Interviewer: The target is the HicB-like antitoxin of toxin-antitoxin system domain-containing protein, from Enterobacterales.

Target sequence: MRYPVFVFMTKSGTYDGYFVDAIGCFFAGDTFDEALRDAELSFKQYMEVLAEDGGHTPAPSDEAACIDDPRLAQDNGVLAFVEIVHQA

Starting nanobody, numbered sequentially along the chain: QVQLVESGGGLVQAGDSLRLSCAASGRRFVFYSMGWFRQAPGKERERVASIRGLRNRTDYADSVKGRFTISRDNAKRTLYLQMNTLKPEDTAVYYCAAAEYTTYDYWGQGTQVTVSS

Predicted complex (target, then binder):
């Protein structure tokens, strides 16, 4: 499944981001590509914590729901997508 | 949905070290972006240090780089600020803060740090 993320450049020139549908699931990297790889790792750990709490993996929002999200403009961010493979 | 309580402030002399702690209540502590902020009398609140992501990426204000270290212990749900080589200019109320997004919405009550010459 493809999950939307917002990614933005910090003042120091690194990248920070978070998942639109996974509140509190932050990631970071020195480059854009490193940030997206960290996003995948962070979401996998997020799912583990959710499972320990008896929670369910959130459904991804589509691009149309994300384009008008005020957080995207407020953070001067970029919308990207992270492929997450769920267990069958 | 997180409550934050700082401790460890006090009066110290210039050159001393001090460690601040921030106890967090609530679920999913490891996922919050967290930070230490400070405010001296008559000045605007400023970010001192932040930590975010499961890889614990840190960022520091230029005025504290090399002297202060932010860290967290996920098992104890505690954020720390190790402050070394303290200067009178570090005197302030120090606040722990947490963000679910990019905005820090959760704040502690603050702990006073006073550094005398």
């Amino acid at each position: 499944m493809r999950y939307p993320v917002f990614v933005f450049m910090t003042k120091s020139g690194t990248y920070d981001g978070y998942f639109v549908d996974a509140i509190g699931c932050f990631f970071a990297g020195d480059t854009f590509d490193e940030a997206l790889r960290d996003a995948e790792l962070s979401f996998k750990q997020y799912m583990e914590v959710l499972a320990e709490d008896g929670g369910h993996t959130p459904a991804p929002s589509d691009e149309a729901a994300c384009i008008d999200d005020p957080r995207l403009a407020q953070d001067n961010g970029v919308l990207a997508f992270v492929e997450i493979v769920h267990q069958a | 949905q997180v409550q934050l309580v700082e401790s460890g402030g006090g009066l110290v002399q210039a050159g001393d070290s001090l460690r601040l702690s921030c106890a967090a209540s609530g679920r999913r502590f490891v996922f919050y972006s967290m930070g230490w902020f400070r405010q001296a009398p008559g000045k605007e609140r400023e970010r001192v240090a932040s930590i975010r992501g499961l890889r614990n990426r840190t960022d520091y204000a230029d005025s504290v780089k090399g002297r202060f270290t932010i860290s967290r212990d996920n098992a104890k749900r505690t954020l720390y600020l190790q402050m070394n080589t303290l200067k009178p200019e570090d005197t302030a109320v120090y606040y722990c803060a947490a963000a679910e997004y990019t905005t820090y919405d959760y704040w502690g009550q603050g702990t006073q740090v006073t550094v005398s010459s």

Designer: All structures and binding effects here are computed predictions, not experimental measurements.

Interviewer: What's the predicted binding outcome of F31L+R55K+E100M?

Designer: A reduction. In the starting binder, Phe31 in CDR1 rests against the target's Gly24, Tyr46 and Val49, Arg55 in CDR2 forms a salt bridge with target Asp38, and Glu100 in CDR3 lies against target Ile23. The variant has no reliable placement, and the mutations' effects can't be separated.

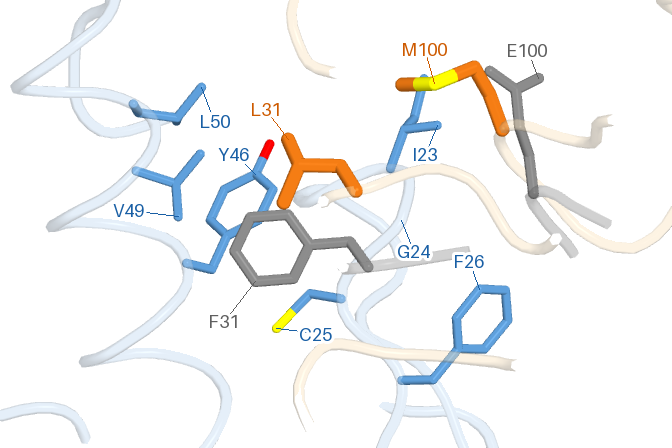
F31L and E100M near target Ile23, Tyr46 and Val49, with old side chains gray, new ones orange and target residues blue. These views use one predicted model apiece and draw its polar contacts as dashes; the text counts only contacts that most of the models share.

Interviewer: I need a binder at least as good as the parent sequence. Does Y101M clear that bar?

Designer: It is predicted to roughly match it. Tyr101 in CDR3 contacts the target's Tyr18, Ile23 and Arg71. The methionine variant's position is uncertain, so the tie says little about whether the ring is dispensable. We keep the starting sequence.

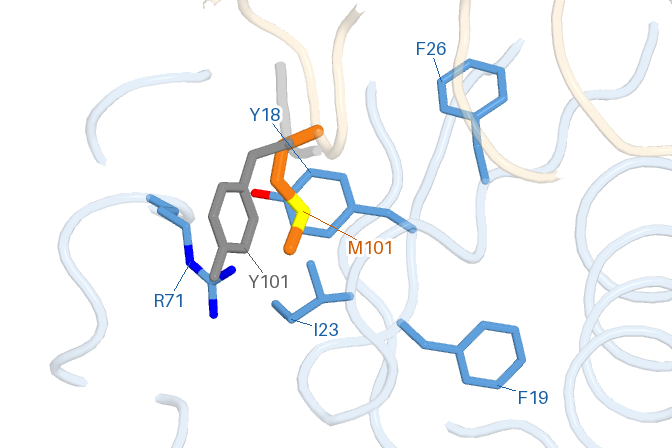
Y101M near target Tyr18, Ile23 and Arg71.

Interviewer: Predict the direction in which E100P shifts affinity.

Designer: Upward; affinity likely rises a lot. Proline keeps the contact with target Ile23, removes a charge beside that hydrophobic residue and may stiffen CDR3. The binder's Phe31 now reaches target Ile23 and Leu50 and forms a backbone hydrogen bond with Gly24, although binder Ser33 and Leu54 lose some packing. This becomes the parent sequence.

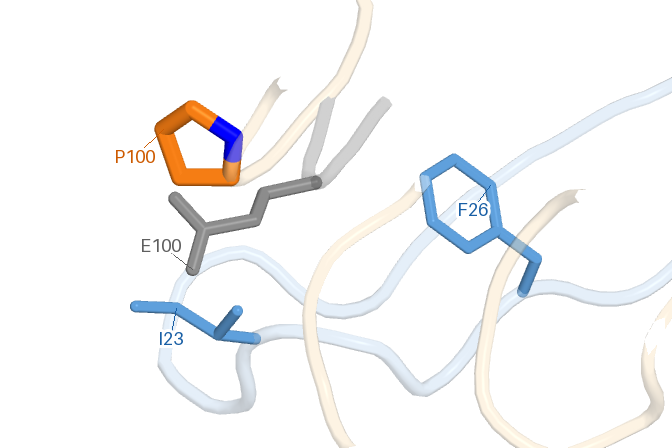
E100P near target Ile23 and Phe26.

Interviewer: Can you tell me how binding shifts, if at all, with R55Q?

Designer: It shifts sharply downward in the prediction. Glutamine hydrogen-bonds to the target's Ser42 and Gln45, but being neutral, it cannot replace arginine's salt bridge with Asp38. Backbone hydrogen bonds from binder Phe31 and Leu54 to target Gly24 also disappear. The charge pair probably helps hold the neighboring loops in place.

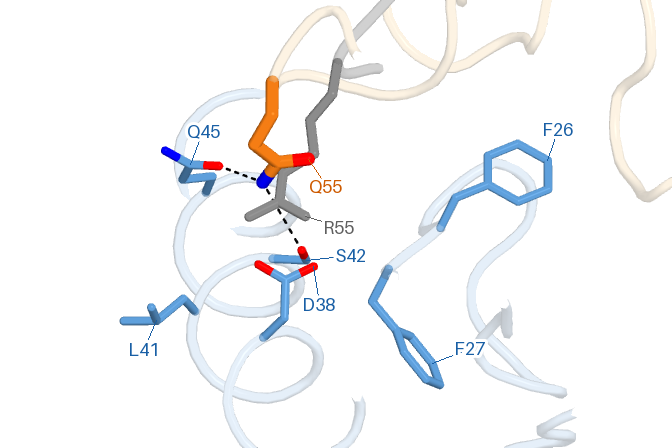
R55Q near target Asp38, Ser42 and Gln45.

Interviewer: Can S33G+L54D+R55F out-bind the parent sequence?

Designer: No, it is predicted to fall far short, with no dependable binding geometry. Ser33 only grazes target Phe26, but Leu54 in CDR2 sits against target Tyr46 and Val49. Putting aspartate on that hydrophobic surface and removing Arg55's charge could both be costly.

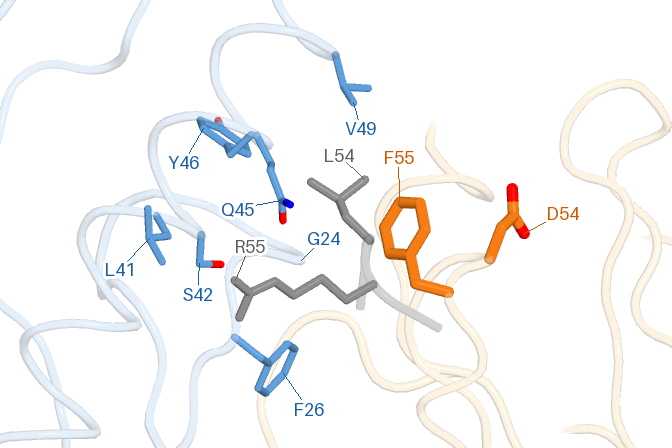
R55F and L54D, laid onto the parent's pose, near target Gln45, Tyr46 and Val49.

Interviewer: What's the predicted outcome of S33T+P100R+Y104W?

Designer: An improvement, giving a new parent sequence. Thr33 still just brushes target Phe26, Arg100 keeps the contact with target Ile23, and position 104 in CDR3 makes no lasting contact before or after. Elsewhere, binder Arg28 in CDR1 gains a hydrogen bond to the backbone of target Asp53, and binder Thr102 reaches target Phe8. Binder Arg52 loses its salt bridge with target Asp16, and the backbone bonds to Gly24 go too. The contacts don't reveal which mutation helps.

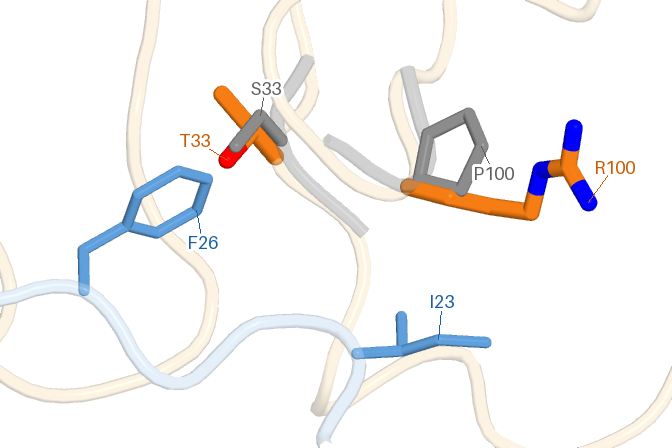
P100R and S33T near target Ile23 and Phe26.

Interviewer: Does R28S+F31R+R52K at least match that parent sequence?

Designer: No, it is expected to fall well below it, and its placement is unresolved. Serine cannot supply Arg28's salt bridge to target Asp53. Arginine at 31 puts a charge where phenylalanine nestles among target Ile23, Tyr46, Val49 and Leu50. Lysine lacks the flat guanidinium group of Arg52, which lies against target Phe26. Any of these could contribute.

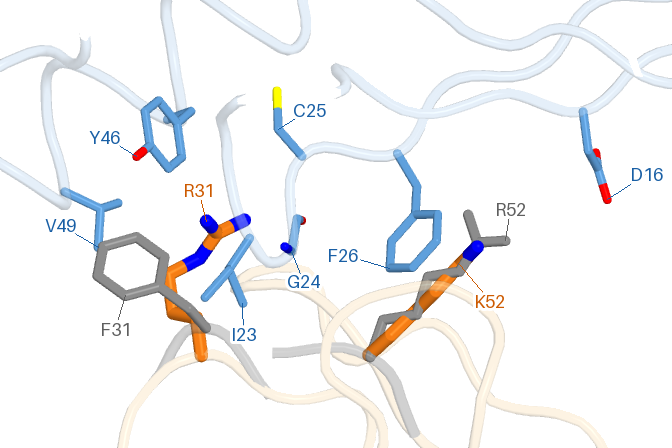
F31R and R52K, laid onto the parent's pose, near target Ile23, Phe26 and Tyr46.

Interviewer: Which way does L54I+R100P move affinity?

Designer: Downward; affinity likely drops. Isoleucine keeps target Tyr46 but loses Val49, perhaps because it branches closer to the backbone than leucine. Pro100 only skims the target here. Binder Arg28 also lets go of target Asp53, though binder Arg55 gains a hydrogen bond to target Gln45.

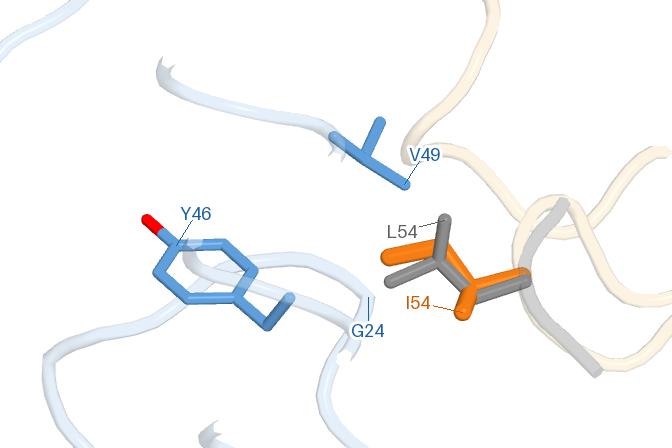
L54I near target Gly24, Tyr46 and Val49.

Interviewer: How does binding shift, if at all, with R100P+Y101F?

Designer: It shifts upward in the model, and this becomes the parent sequence. Pro100 contacts target Ile23 and adds a backbone hydrogen bond with Gly24. Phe101 gives up tyrosine's hydrogen bond to the target's Val20 backbone, but keeps Tyr18, Ile23 and Arg71 and adds Ala22. Close nonpolar packing may matter more here than the hydroxyl. Since R100P also appears in the previous variant, its partner mutation seems to matter.

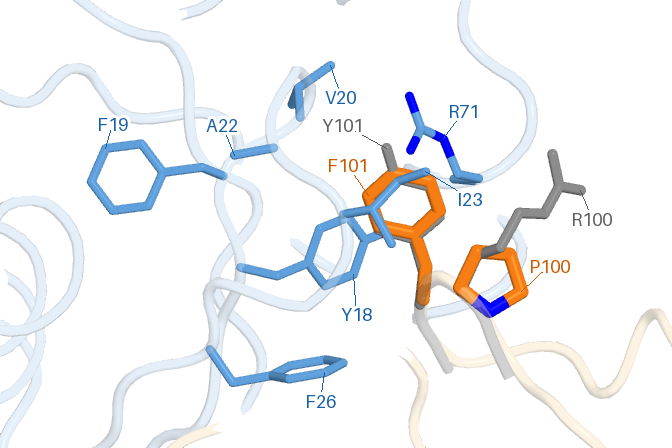
Y101F and R100P near target Tyr18, Ala22, Ile23 and Arg71.

Interviewer: Can F31L+R52K out-bind the parent sequence?

Designer: No, it falls far short in the prediction, without settling into a clear position. Both mutations preserve general character, hydrophobic at 31 and positive at 52, yet both remove a flat group. That suggests shape matters against the target's Tyr46, its Phe26 or both.

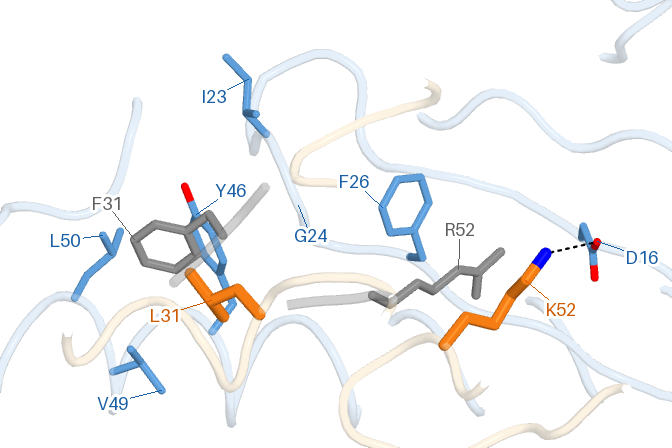
F31L and R52K near target Phe26, Tyr46 and Leu50.

Interviewer: What outcome is predicted for Y32V+F101Y+T102M?

Designer: A large reduction, with no trustworthy model of the complex. Tyr32 in CDR1 hardly meets target Ile23, though it might support its own loop, and position 101 regains its hydroxyl. Thr102 in CDR3 contacts target Tyr18 and hydrogen-bonds to Asp75. Methionine's side chain cannot donate that bond, which is one plausible cost.

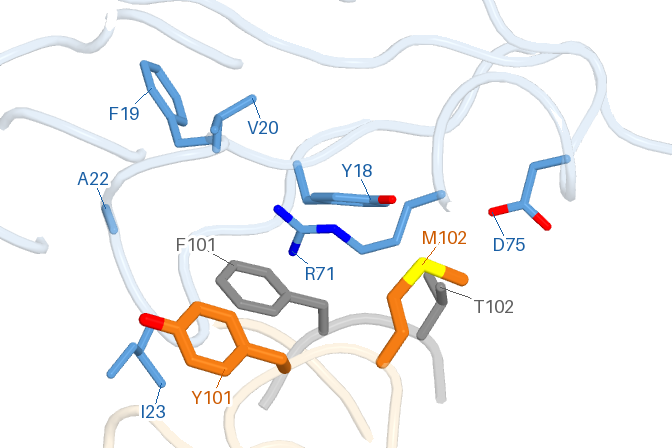
F101Y and T102M near target Tyr18, Arg71 and Asp75.

Interviewer: Is P100E+F101Y at least as good as the parent sequence?

Designer: No, it is predicted to fall short. Both positions return to their starting residues. Glu100 still touches target Ile23 but loses the backbone bond with Gly24. Tyr101 hydrogen-bonds to target Val20 and Arg71 while losing Ala22, and binder Arg28 loses its bond to the backbone of target Asp53. The new polar contacts apparently don't compensate.

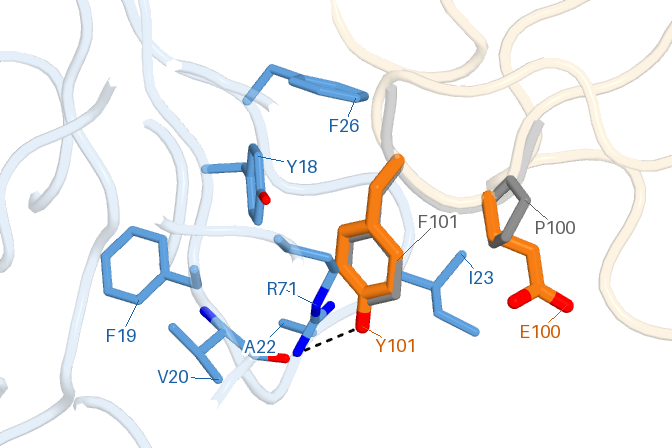
F101Y and P100E near target Val20, Ala22, Ile23 and Arg71.

Interviewer: Predict the direction for P100L+F101L.

Designer: Downward; affinity likely drops steeply, and the binder can't be placed with confidence. Leucine offers neither proline's backbone constraint beside target Ile23 and Gly24 nor a ring to set against target Tyr18 and Arg71. Hydrophobicity alone seems insufficient for this pair.

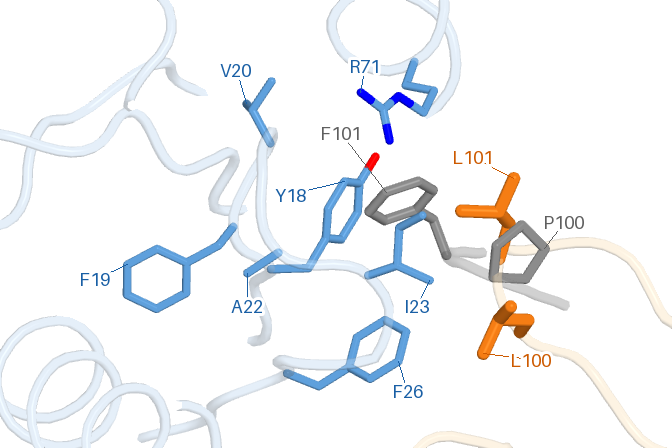
F101L and P100L near target Tyr18, Ile23 and Arg71.

Interviewer: Could you tell me whether binding shifts with F31Y+T102A?

Designer: It shifts far downward in the model, leaving the geometry uncertain. Tyrosine brings a hydroxyl into the hydrophobic patch around target Leu50, while alanine removes the hydroxyl that bonds to target Asp75. Either could hurt.

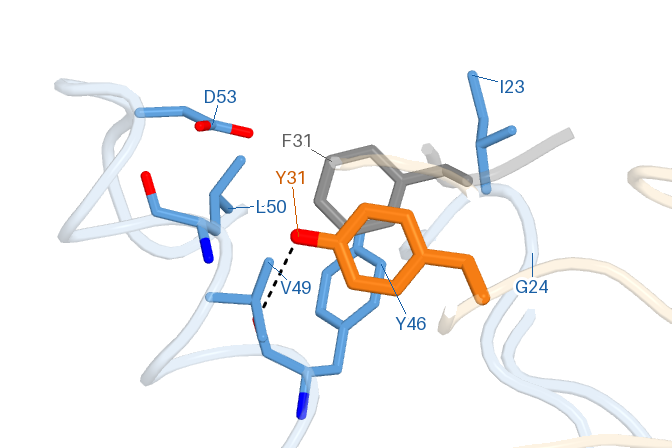
F31Y near target Tyr46, Leu50 and Asp53.

Interviewer: Can F31L+R55K+F101M out-bind the parent sequence?

Designer: No, it is predicted to be much weaker, with no convincing pose. It removes the rings facing the target's Tyr46 and Tyr18. Lysine retains the charge at 55, but is shorter than arginine and may pair less well with target Asp38.

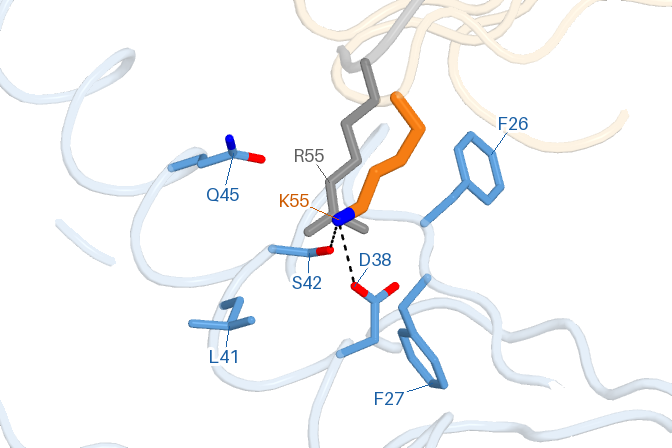
R55K near target Asp38, Ser42 and Gln45.

Interviewer: What's the expected binding outcome of F31Y+P100A?

Designer: A reduction. Tyr31 keeps target Ile23, Tyr46 and Val49, and trades contact with Leu50 for a hydrogen bond to Asp53. Binder Arg28 loses its bond to that aspartate's backbone. Ala100 keeps target Ile23 but not the bond with Gly24. Tyrosine can thus be accommodated in the model, hinting that T102A contributes to the larger drop with F31Y+T102A.

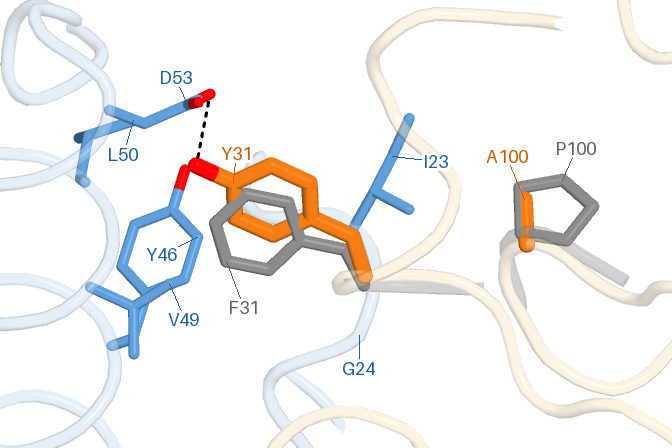
F31Y and P100A near target Ile23, Gly24, Leu50 and Asp53.

Interviewer: Does R28L+F31S+T103D measure up to the parent sequence?

Designer: No, predicted binding is far poorer, and no clear arrangement emerges. Leucine cannot form a salt bridge with target Asp53, and serine is too small and polar to cover Phe31's patch. Thr103 in CDR3 only brushes target Gln74, so the CDR1 mutations are the likelier causes, though none is isolated.

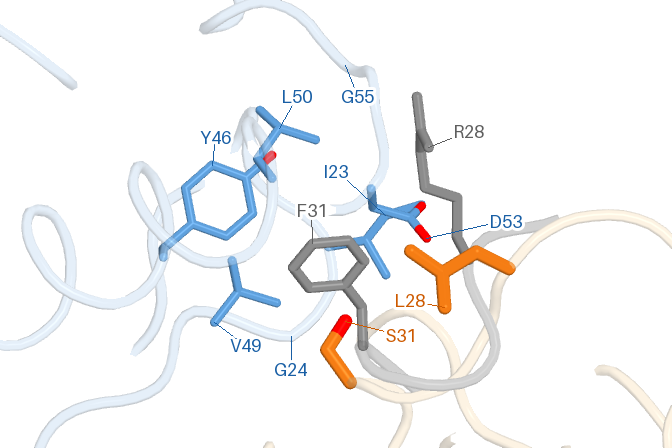
F31S and R28L, laid onto the parent's pose, near target Tyr46, Leu50 and Asp53.

Interviewer: In which direction does V30L+F31M shift affinity?

Designer: Downward; affinity likely drops substantially. Val30 in CDR1 sits against target Val49, which the larger leucine only grazes. Met31 retains target Tyr46 and Val49 but loses Ile23 and Leu50, and binder Arg28 detaches from target Asp53. CDR1 seems to fit less snugly, and new contacts with target Gln45 and Phe8 don't make up for it.

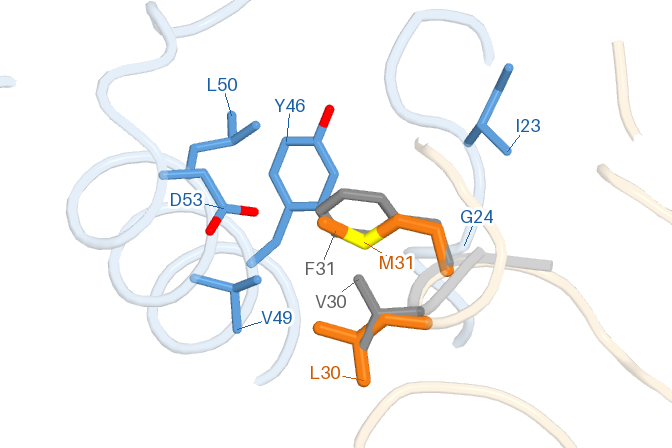
F31M and V30L near target Ile23, Val49 and Leu50.

Interviewer: How does binding shift, if at all, with R28E+T33I?

Designer: It shifts strongly downward in the prediction, and the pose is in doubt. Glutamate puts a negative charge where Arg28 pairs with target Asp53, so repulsion is plausible. Isoleucine adds bulk at a position that scarcely meets target Phe26, and its share is unknown.

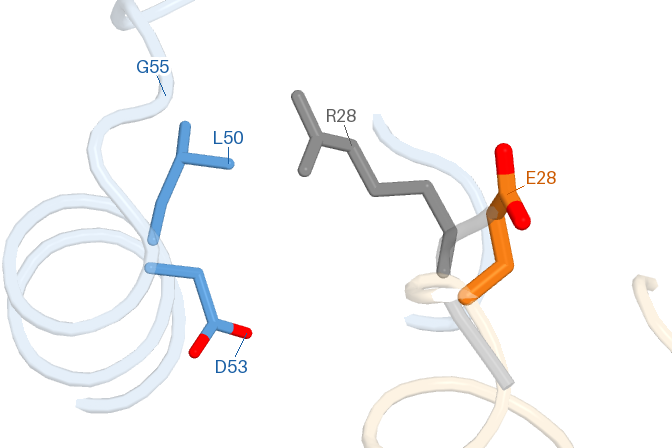
R28E near target Leu50, Asp53 and Gly55.

Interviewer: Which design comes out best overall?

Designer: The one carrying S33T+E100P+Y101F+Y104W relative to the start. It is predicted to bind far better than the starting nanobody, with moderate confidence in the interface.

Its sequence is: QVQLVESGGGLVQAGDSLRLSCAASGRRFVFYTMGWFRQAPGKERERVASIRGLRNRTDYADSVKGRFTISRDNAKRTLYLQMNTLKPEDTAVYYCAAAPFTTWDYWGQGTQVTVSS

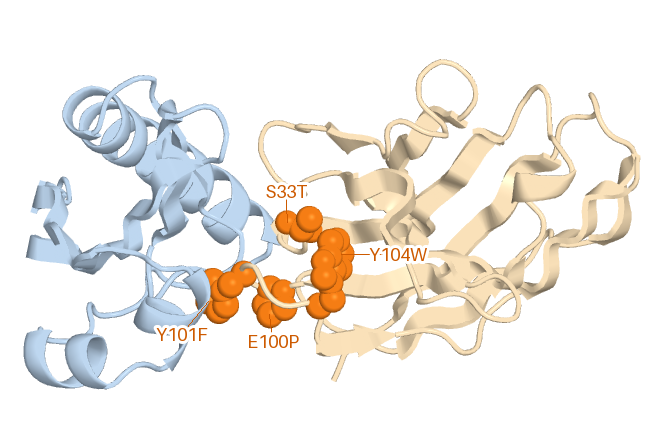
The final complex, with the target pale blue, the binder pale orange and side chains that differ from the start as orange spheres.

Interviewer: What does this target want from a binder?

Designer: The predictions favor a closely fitted hydrophobic center with charge pairs around it. Binder Phe31 spans the target's Ile23, Tyr46, Val49 and Leu50, supported by binder Val30 and Leu54. Every variant replacing Phe31 fares worse, though each also carries other mutations.

In CDR3, they favor proline at 100 beside target Ile23 and Gly24, although arginine appears in an improved variant too. Alongside that proline, they favor phenylalanine at 101 against target Tyr18, Ala22 and Arg71, and a small hydrogen-bond donor, threonine, at 102 for target Asp75. The roles of binder Thr33 and Trp104 remain unexplained.

Around the edge, binder Arg28, Arg55 and Arg57 pair with target Asp53, Asp38 and Asp16 respectively, and binder Arg52 lies against target Phe26. The clearest single-mutation evidence supports proline over glutamate at 100 and arginine over glutamine at 55. The predictions argue against neutralizing or reversing the charge pairs, putting charges on the Tyr46 patch, and assuming that a similar side chain will fit as well.